Biochemist: What surface does this nanobody cover on its target, the lysozyme inhibitor LprI-like N-terminal domain-containing protein from Enterobacterales?

The target sequence is: MRRILAVILLYSSFSHSADICHNITTSDQVASCSESKKDLADEYLNKQYSALLSKVNSAYMNDEFLKQEFVKNIKVAQRDWIKFRDSNCQLYSFQIDNKSPAYQTTFNECVAKMSEARGKELAELSGNI

The starting binder is: QVQLQESGGGLVQAGGSLRLSCAASGSISSIVEAGWYRQAPGKQRELVAAIYSDGSTSYANSVKGRFTISRDNAANTVYLQMNSLKPEDTAVYYCNVDPLPRVSGDDDYWGQGTQVTVSS

Predicted starting complex, target first:
Amino acid sequence: MRRILAVILLYSSFSHSADICHNITTSDQVASCSESKKDLADEYLNKQYSALLSKVNSAYMNDEFLKQEFVKNIKVAQRDWIKFRDSNCQLYSFQIDNKSPAYQTTFNECVAKMSEARGKELAELSGNI
Amino acid sequence: QVQLQESGGGLVQAGGSLRLSCAASGSISSIVEAGWYRQAPGKQRELVAAIYSDGSTSYANSVKGRFTISRDNAANTVYLQMNSLKPEDTAVYYCNVDPLPRVSGDDDYWGQGTQVTVSS
């Protein structure tokens, strides 16, 4: 009993999304891992988007008109980019049965790849301000 | 979907104070930016105050030193404390929230607005 409880405690605190991508043997497990990868890439993208808005706020503290225009343009660009990402990833998934786990895997991996790349683009933009 | 409800508007004498509240309902994983806008009759909607995810703030020049934006993340509520009100502050005040980058042509979430009238 003590050894089982110790093992459970060690895995329960760490066994979140990372364990989903370990020892995969089924297509449902591949799809679940792809969702974890998408979620991590979306977290990275959201972090970079938030950092960009904060950077514009500080860098343009003395020109409220330009600040507001830049923030507005960033929001518009990001919403348009999200629409493109999702439509683009639907193309990659189009020929796959949308009820199969492979559909979810293909869509999620496309989203994860695009979201990570976009996060780097936003970080670059932030660095040039 | 997120719904925003503004409250705290009304009629006040010049020099008075009001506190606006904007309560968000629904599921929000994080708020990237929240703000208060205002629109007087026949004028374009203008930003009054914004608060960002790092807690930093921005104010229109016309309200600096008189207005304070704040938020309570646990309550999903954004506040605007308006002091030393002037007749030129008379407008409909709108709450705006940008919780996450989201797809499908959705704009930021907007409230229905609350009227603030400052008499001379």

Structural biologist: A helical face, with the target's Y49, L53 and N57 on one stretch and its positively charged K75 and R79 on another. Numbering is sequential along each chain, not by an antibody scheme. All structures and effects here are computed predictions, plausible but never measured.

Biochemist: Could S104E, in the binder's CDR3, cost it some grip?

Structural biologist: Yes, the predicted grip loosens. Neither serine nor glutamate keeps steady contact with the target, so the contacts don't explain it. S104 stays.

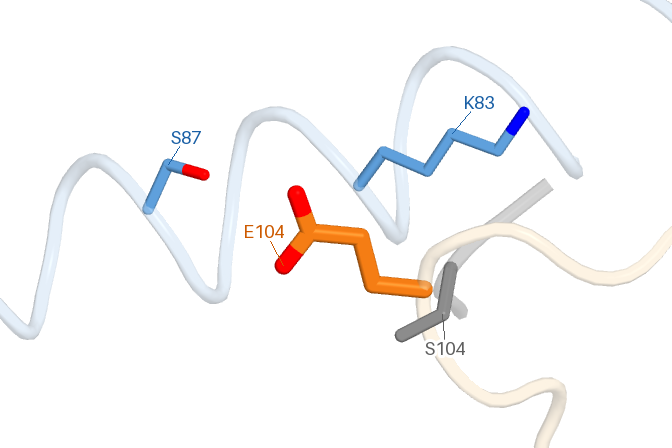
S104E near target K83 and S87, with the old side chain gray, the new one orange and target residues blue, as in all close-ups. Only one of the repeated predictions is pictured each time, with dashes for its possible hydrogen bonds; the text follows the consensus of the predictions, so the two can differ.

Biochemist: Does the CDR3 mutant with S104D and D108Q enhance binding?

Structural biologist: No, predicted binding falls sharply, with no reliable pose. Binder D108 forms salt bridges with target K75 and R79, which neutral glutamine cannot do. That may matter, but S104D could contribute too. Both are dropped.

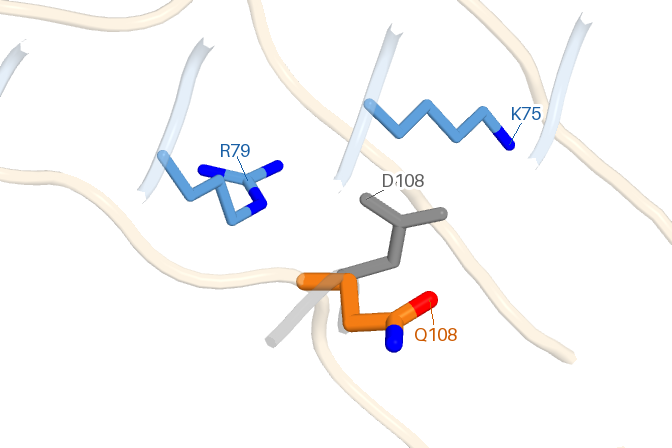
D108Q with target K75 and R79.

Biochemist: With V32A in CDR1, is binding tightened or loosened?

Structural biologist: Tightened, in the model. Valine rests against target Y49, S50 and L53, while alanine keeps only Y49. Perhaps the smaller side chain lets the loop sit more comfortably against the helix. This becomes the best design so far.

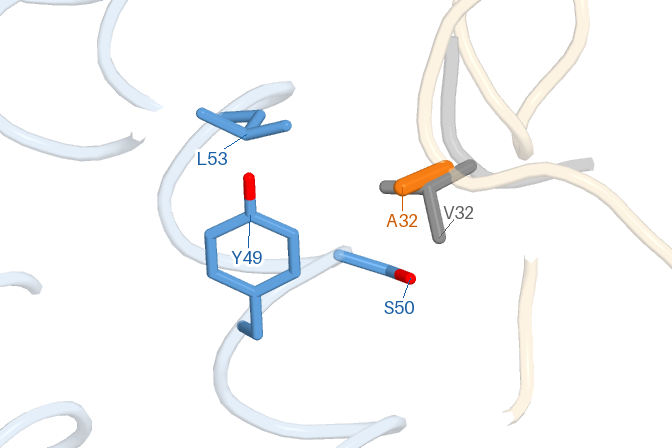
V32A with target Y49, S50 and L53.

Biochemist: Could adding D98E and D106S, both in CDR3, weaken the hold?

Structural biologist: Yes, the predicted hold is far weaker. Binder D98 hydrogen-bonds to target Y49 and leans on Y49 and K75; the longer glutamate instead pairs with K75 and R79. Position 106 loses its faint touch on R79. Binder E33 leaves K75 for S50 and L53, and A32 loses Y49. The new charge pairs apparently don't repay that rearrangement, and neither mutation is kept.

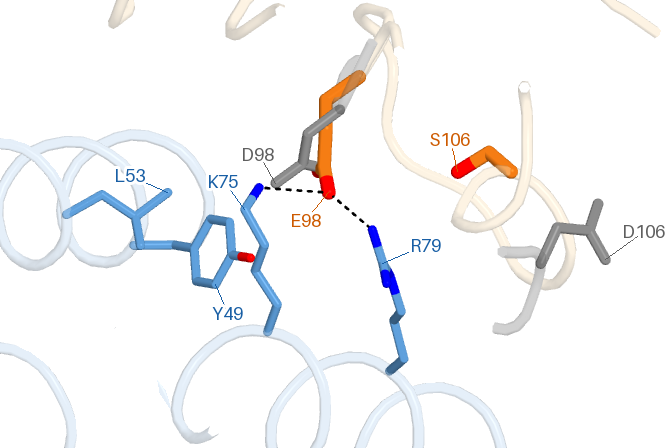
D98E and D106S with target Y49, L53, K75 and R79.

Biochemist: Does combining E33I in CDR1 with D98E and L100P in CDR3 enhance binding?

Structural biologist: Yes, it enhances predicted binding. Position 33 trades a salt bridge with target K75 for nonpolar contact with L53. Here E98 keeps the Y49 hydrogen bond and lies against K75, while P100 covers Y49 as well as the N46 that leucine touched. Binder S53 also gains a hydrogen bond to target S54. Removing E33 may leave K75 to E98, but no mutation can be credited alone. All three enter the best design so far.

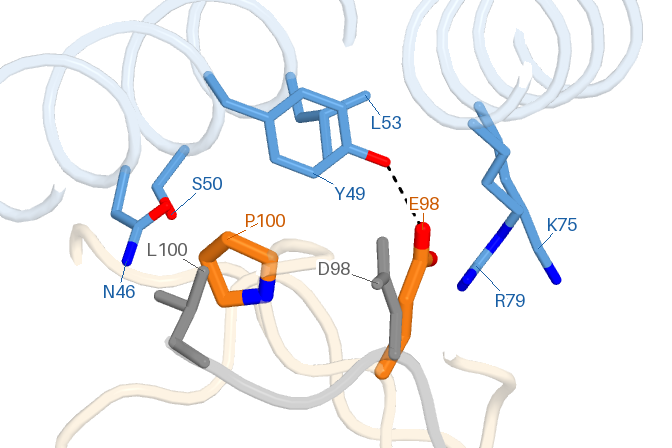
D98E and L100P with target N46, Y49, S50, L53, K75 and R79.

Biochemist: With Y52S in CDR2, plus P101G and D106E in CDR3, is binding tighter or looser?

Structural biologist: Much looser, by prediction, and no convincing pose emerges. Binder Y52 covers target L53, S54 and N57, P101 nestles against Y49, Q78, R79 and I82, and D106 makes a backbone hydrogen bond to R79. Losing both rings plausibly strips away packing, and glycine may slacken the loop. The mutant is discarded.

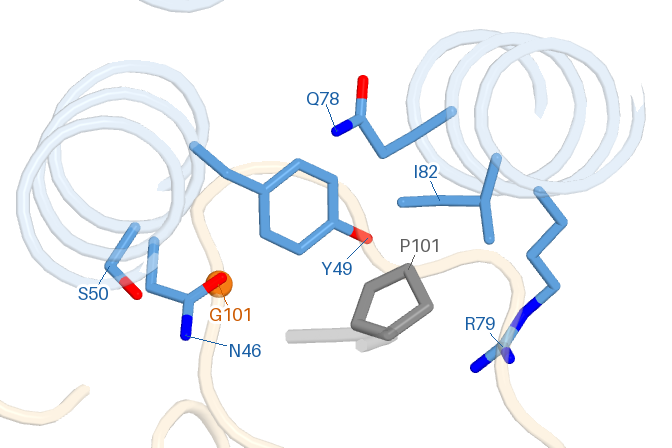
P101G, with the mutant laid onto the earlier pose, beside target N46, Y49, S50, Q78, R79 and I82.

Biochemist: Could V103S in CDR3 cost any grip?

Structural biologist: No, the modelled grip stays about as before. Both side chains only graze target I82, R85 and D86, so the hydroxyl finds no firm partner here. The best design so far keeps valine.

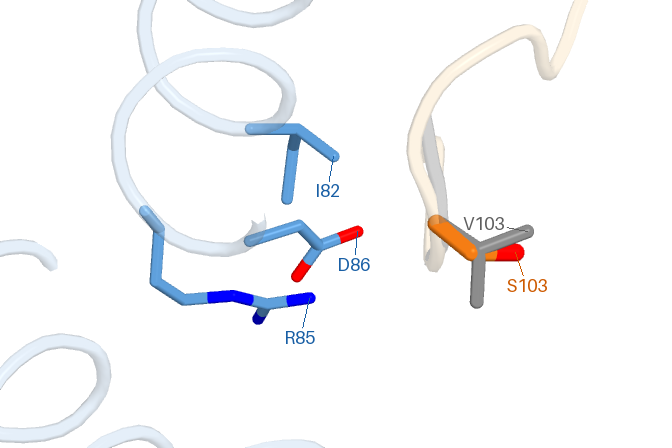
V103S with target I82, R85 and D86.

Biochemist: Does pairing S58G in CDR2 with E98I in CDR3 improve binding?

Structural biologist: No, expected binding drops steeply. Position 58 only brushes target N57 and K67 either way, and glycine loses a faint touch on E64. Isoleucine at 98 cannot hydrogen-bond to target Y49 or complement K75's charge, and it loses steady contact altogether. That seems the likelier cause, though it isn't isolated. Neither is kept.

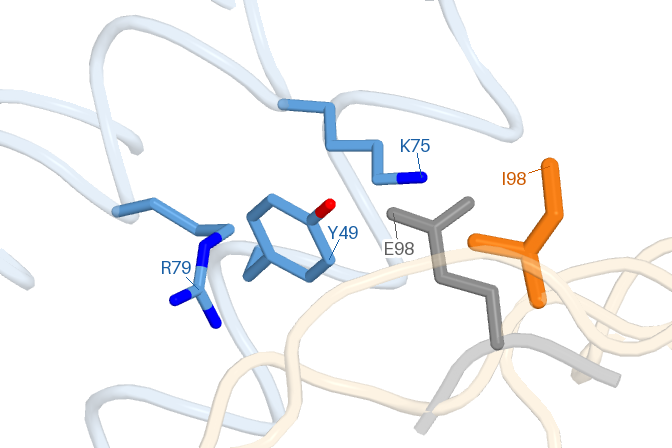
E98I with target Y49, K75 and R79.

Biochemist: With Y59I in CDR2, is binding tightened or loosened?

Structural biologist: Seemingly neither, in the prediction. Both residues merely skim target E64, so the ring appears to add little. Y59 stays.

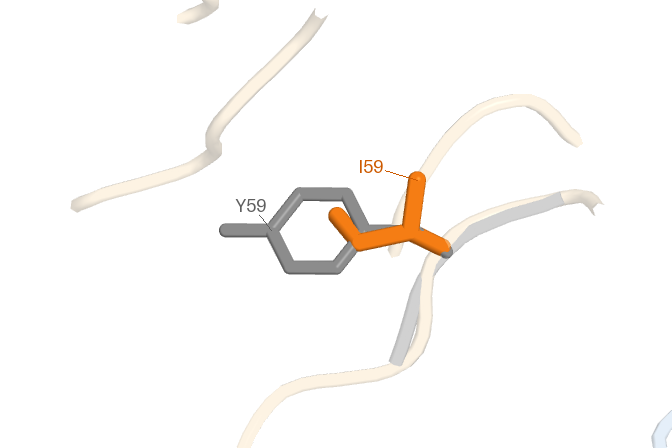
Y59I, with no target residue close enough to draw.

Biochemist: Could Y52F with S53A, both in CDR2, loosen the grip?

Structural biologist: No, the computed grip is much the same. Phenylalanine covers target L53, S54 and N57 as tyrosine does, suggesting that the ring matters more than its hydroxyl. Alanine gives up binder S53's hydrogen bond to target S54 at no evident net cost. Neither is carried forward.

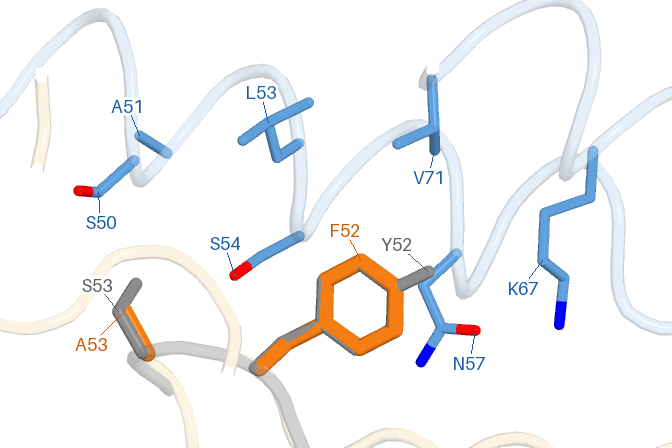
Y52F and S53A with target S50, A51, L53, S54, N57, K67 and V71.

Biochemist: Does the CDR3 mutant with P100F, R102H and S104T enhance binding?

Structural biologist: No, it greatly reduces predicted binding. F100 adds target S50 to proline's N46 and Y49, and H102 touches N46 while keeping the backbone hydrogen bond to R85. But T104 loses serine's backbone hydrogen bond to D86, and binder Y52 and S53 both let go of target S54. The bulky phenylalanine may nudge neighbouring loops aside. All three are dropped.

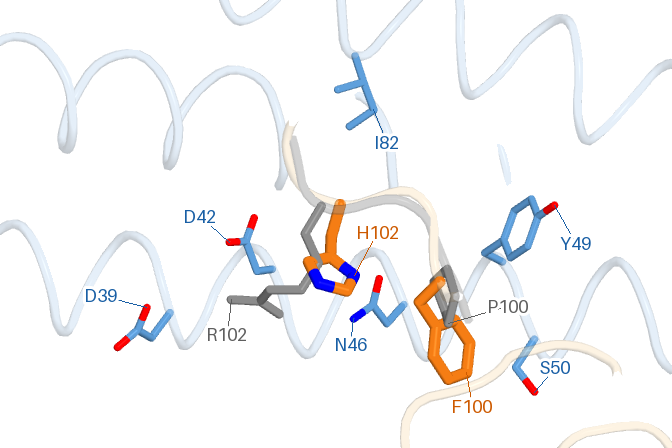
R102H and P100F with target D39, D42, N46, Y49, S50 and I82.

Biochemist: With Y52H and S53V in CDR2 and E98Q in CDR3, which way does binding go?

Structural biologist: It is predicted to loosen greatly, leaving no trustworthy pose. Histidine puts a smaller, more polar ring where tyrosine meets target L53, valine cannot keep the hydrogen bond to S54, and glutamine removes the charge beside K75. Their shares can't be separated, and none is kept.

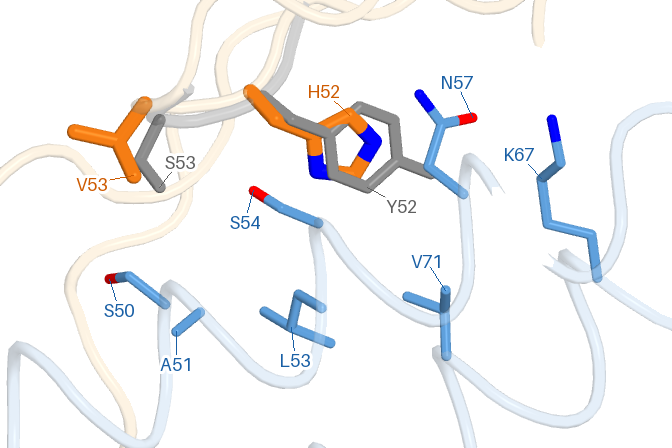
Y52H and S53V, with the mutant laid onto the earlier pose, beside target S50, A51, L53, S54, N57, K67 and V71.

Biochemist: Could Y52S and Y59H in CDR2, with D108S in CDR3, cost some grip?

Structural biologist: Yes, a great deal in the model, and the binder shifts. S52 meets target S50 instead of L53, S54 and N57, while H59 grazes M61 instead of E64. S108 forfeits the salt bridges to K75 and R79, and the binder's framework L47 moves from Q68 to N57. Losing anchors on both sides probably lets it slide. The mutant is set aside.

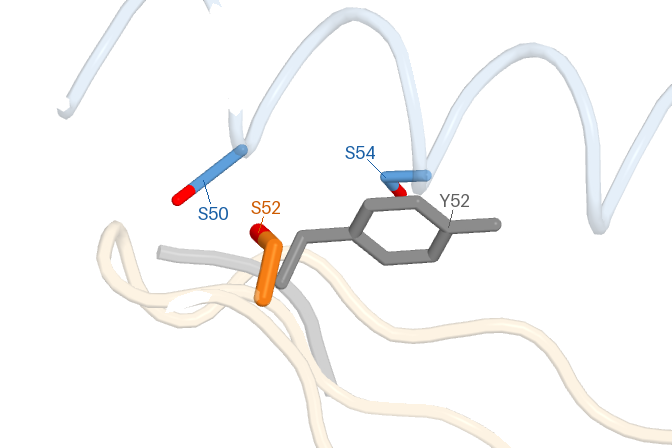
Y52S, with the old binder laid onto the new pose, beside target S50 and S54.

Biochemist: Does P99F together with V103S, both in CDR3, enhance binding?

Structural biologist: Yes, predicted binding improves. S103 now hydrogen-bonds to target R85 and D86, which valine only grazes. F99 has no steady contact, where proline brushes R79, and some packing on target L53, K75 and I82 is lost. Since V103S alone makes little difference, P99F may reshape the loop so that serine reaches its partners. Both join the best design so far.

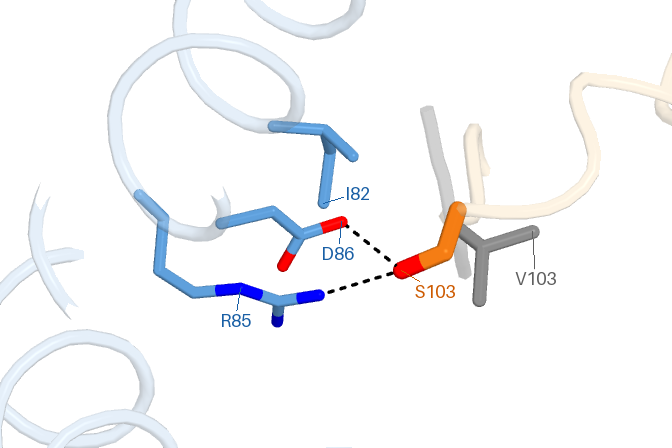
V103S with target I82, R85 and D86.

Biochemist: With Y59N in CDR2, is binding tightened or loosened?

Structural biologist: Neither, as far as the model shows. Asparagine, like tyrosine, hardly reaches target E64. Binder I33 regains contact with target L53, without clear benefit, so Y59 remains.

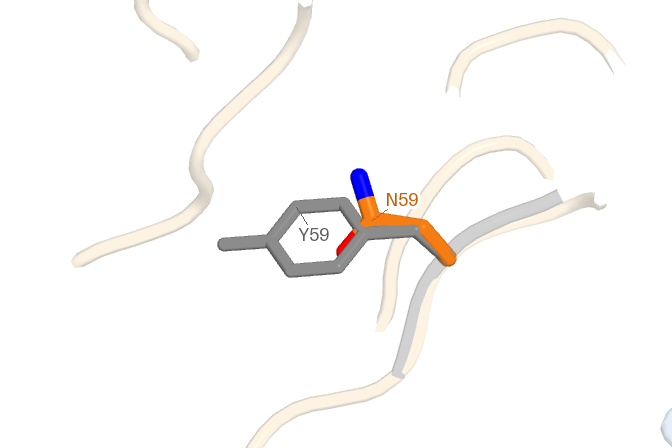
Y59N, with no target residue near enough to draw.

Biochemist: Which design comes out best overall?

Structural biologist: The one carrying V32A, E33I, D98E, P99F, L100P and V103S. It is predicted to bind far better than the start, with a confidently modelled interface.

Its sequence is: QVQLQESGGGLVQAGGSLRLSCAASGSISSIAIAGWYRQAPGKQRELVAAIYSDGSTSYANSVKGRFTISRDNAANTVYLQMNSLKPEDTAVYYCNVEFPPRSSGDDDYWGQGTQVTVSS

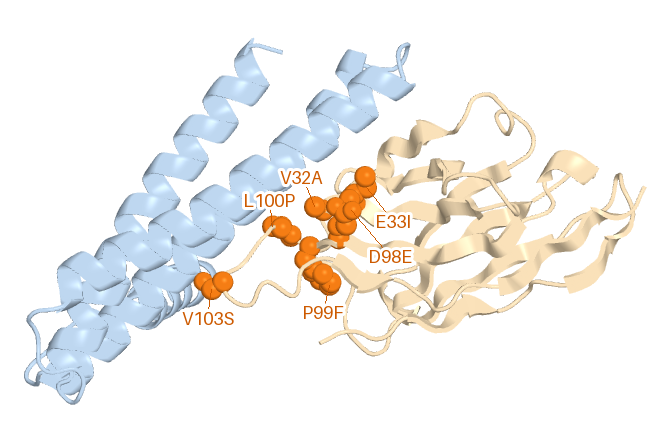
The whole final complex, with the target pale blue, the binder pale orange and side chains that differ from the start as orange spheres.

Biochemist: So what does this target want from a binder?

Structural biologist: The predictions favor compact residues around target Y49: alanine at binder position 32, with prolines at 100 and 101. They favor an aromatic ring at 52, tyrosine or phenylalanine, over target L53 and N57, with binder D54, S56 and T57 hydrogen-bonding to target S54 and N57. Target K75 and R79 suit acidic partners, finally E98 and D107. Serine at binder 103 can engage target R85 and D86, apparently given the right loop shape, while position 59 is fairly tolerant.

The predictions disfavor glutamate at binder 104. They also argue against small or polar residues at 52, removing the charge at 98 or 108, phenylalanine at 100 and glycine at 101, though those changes appear only in combination with others.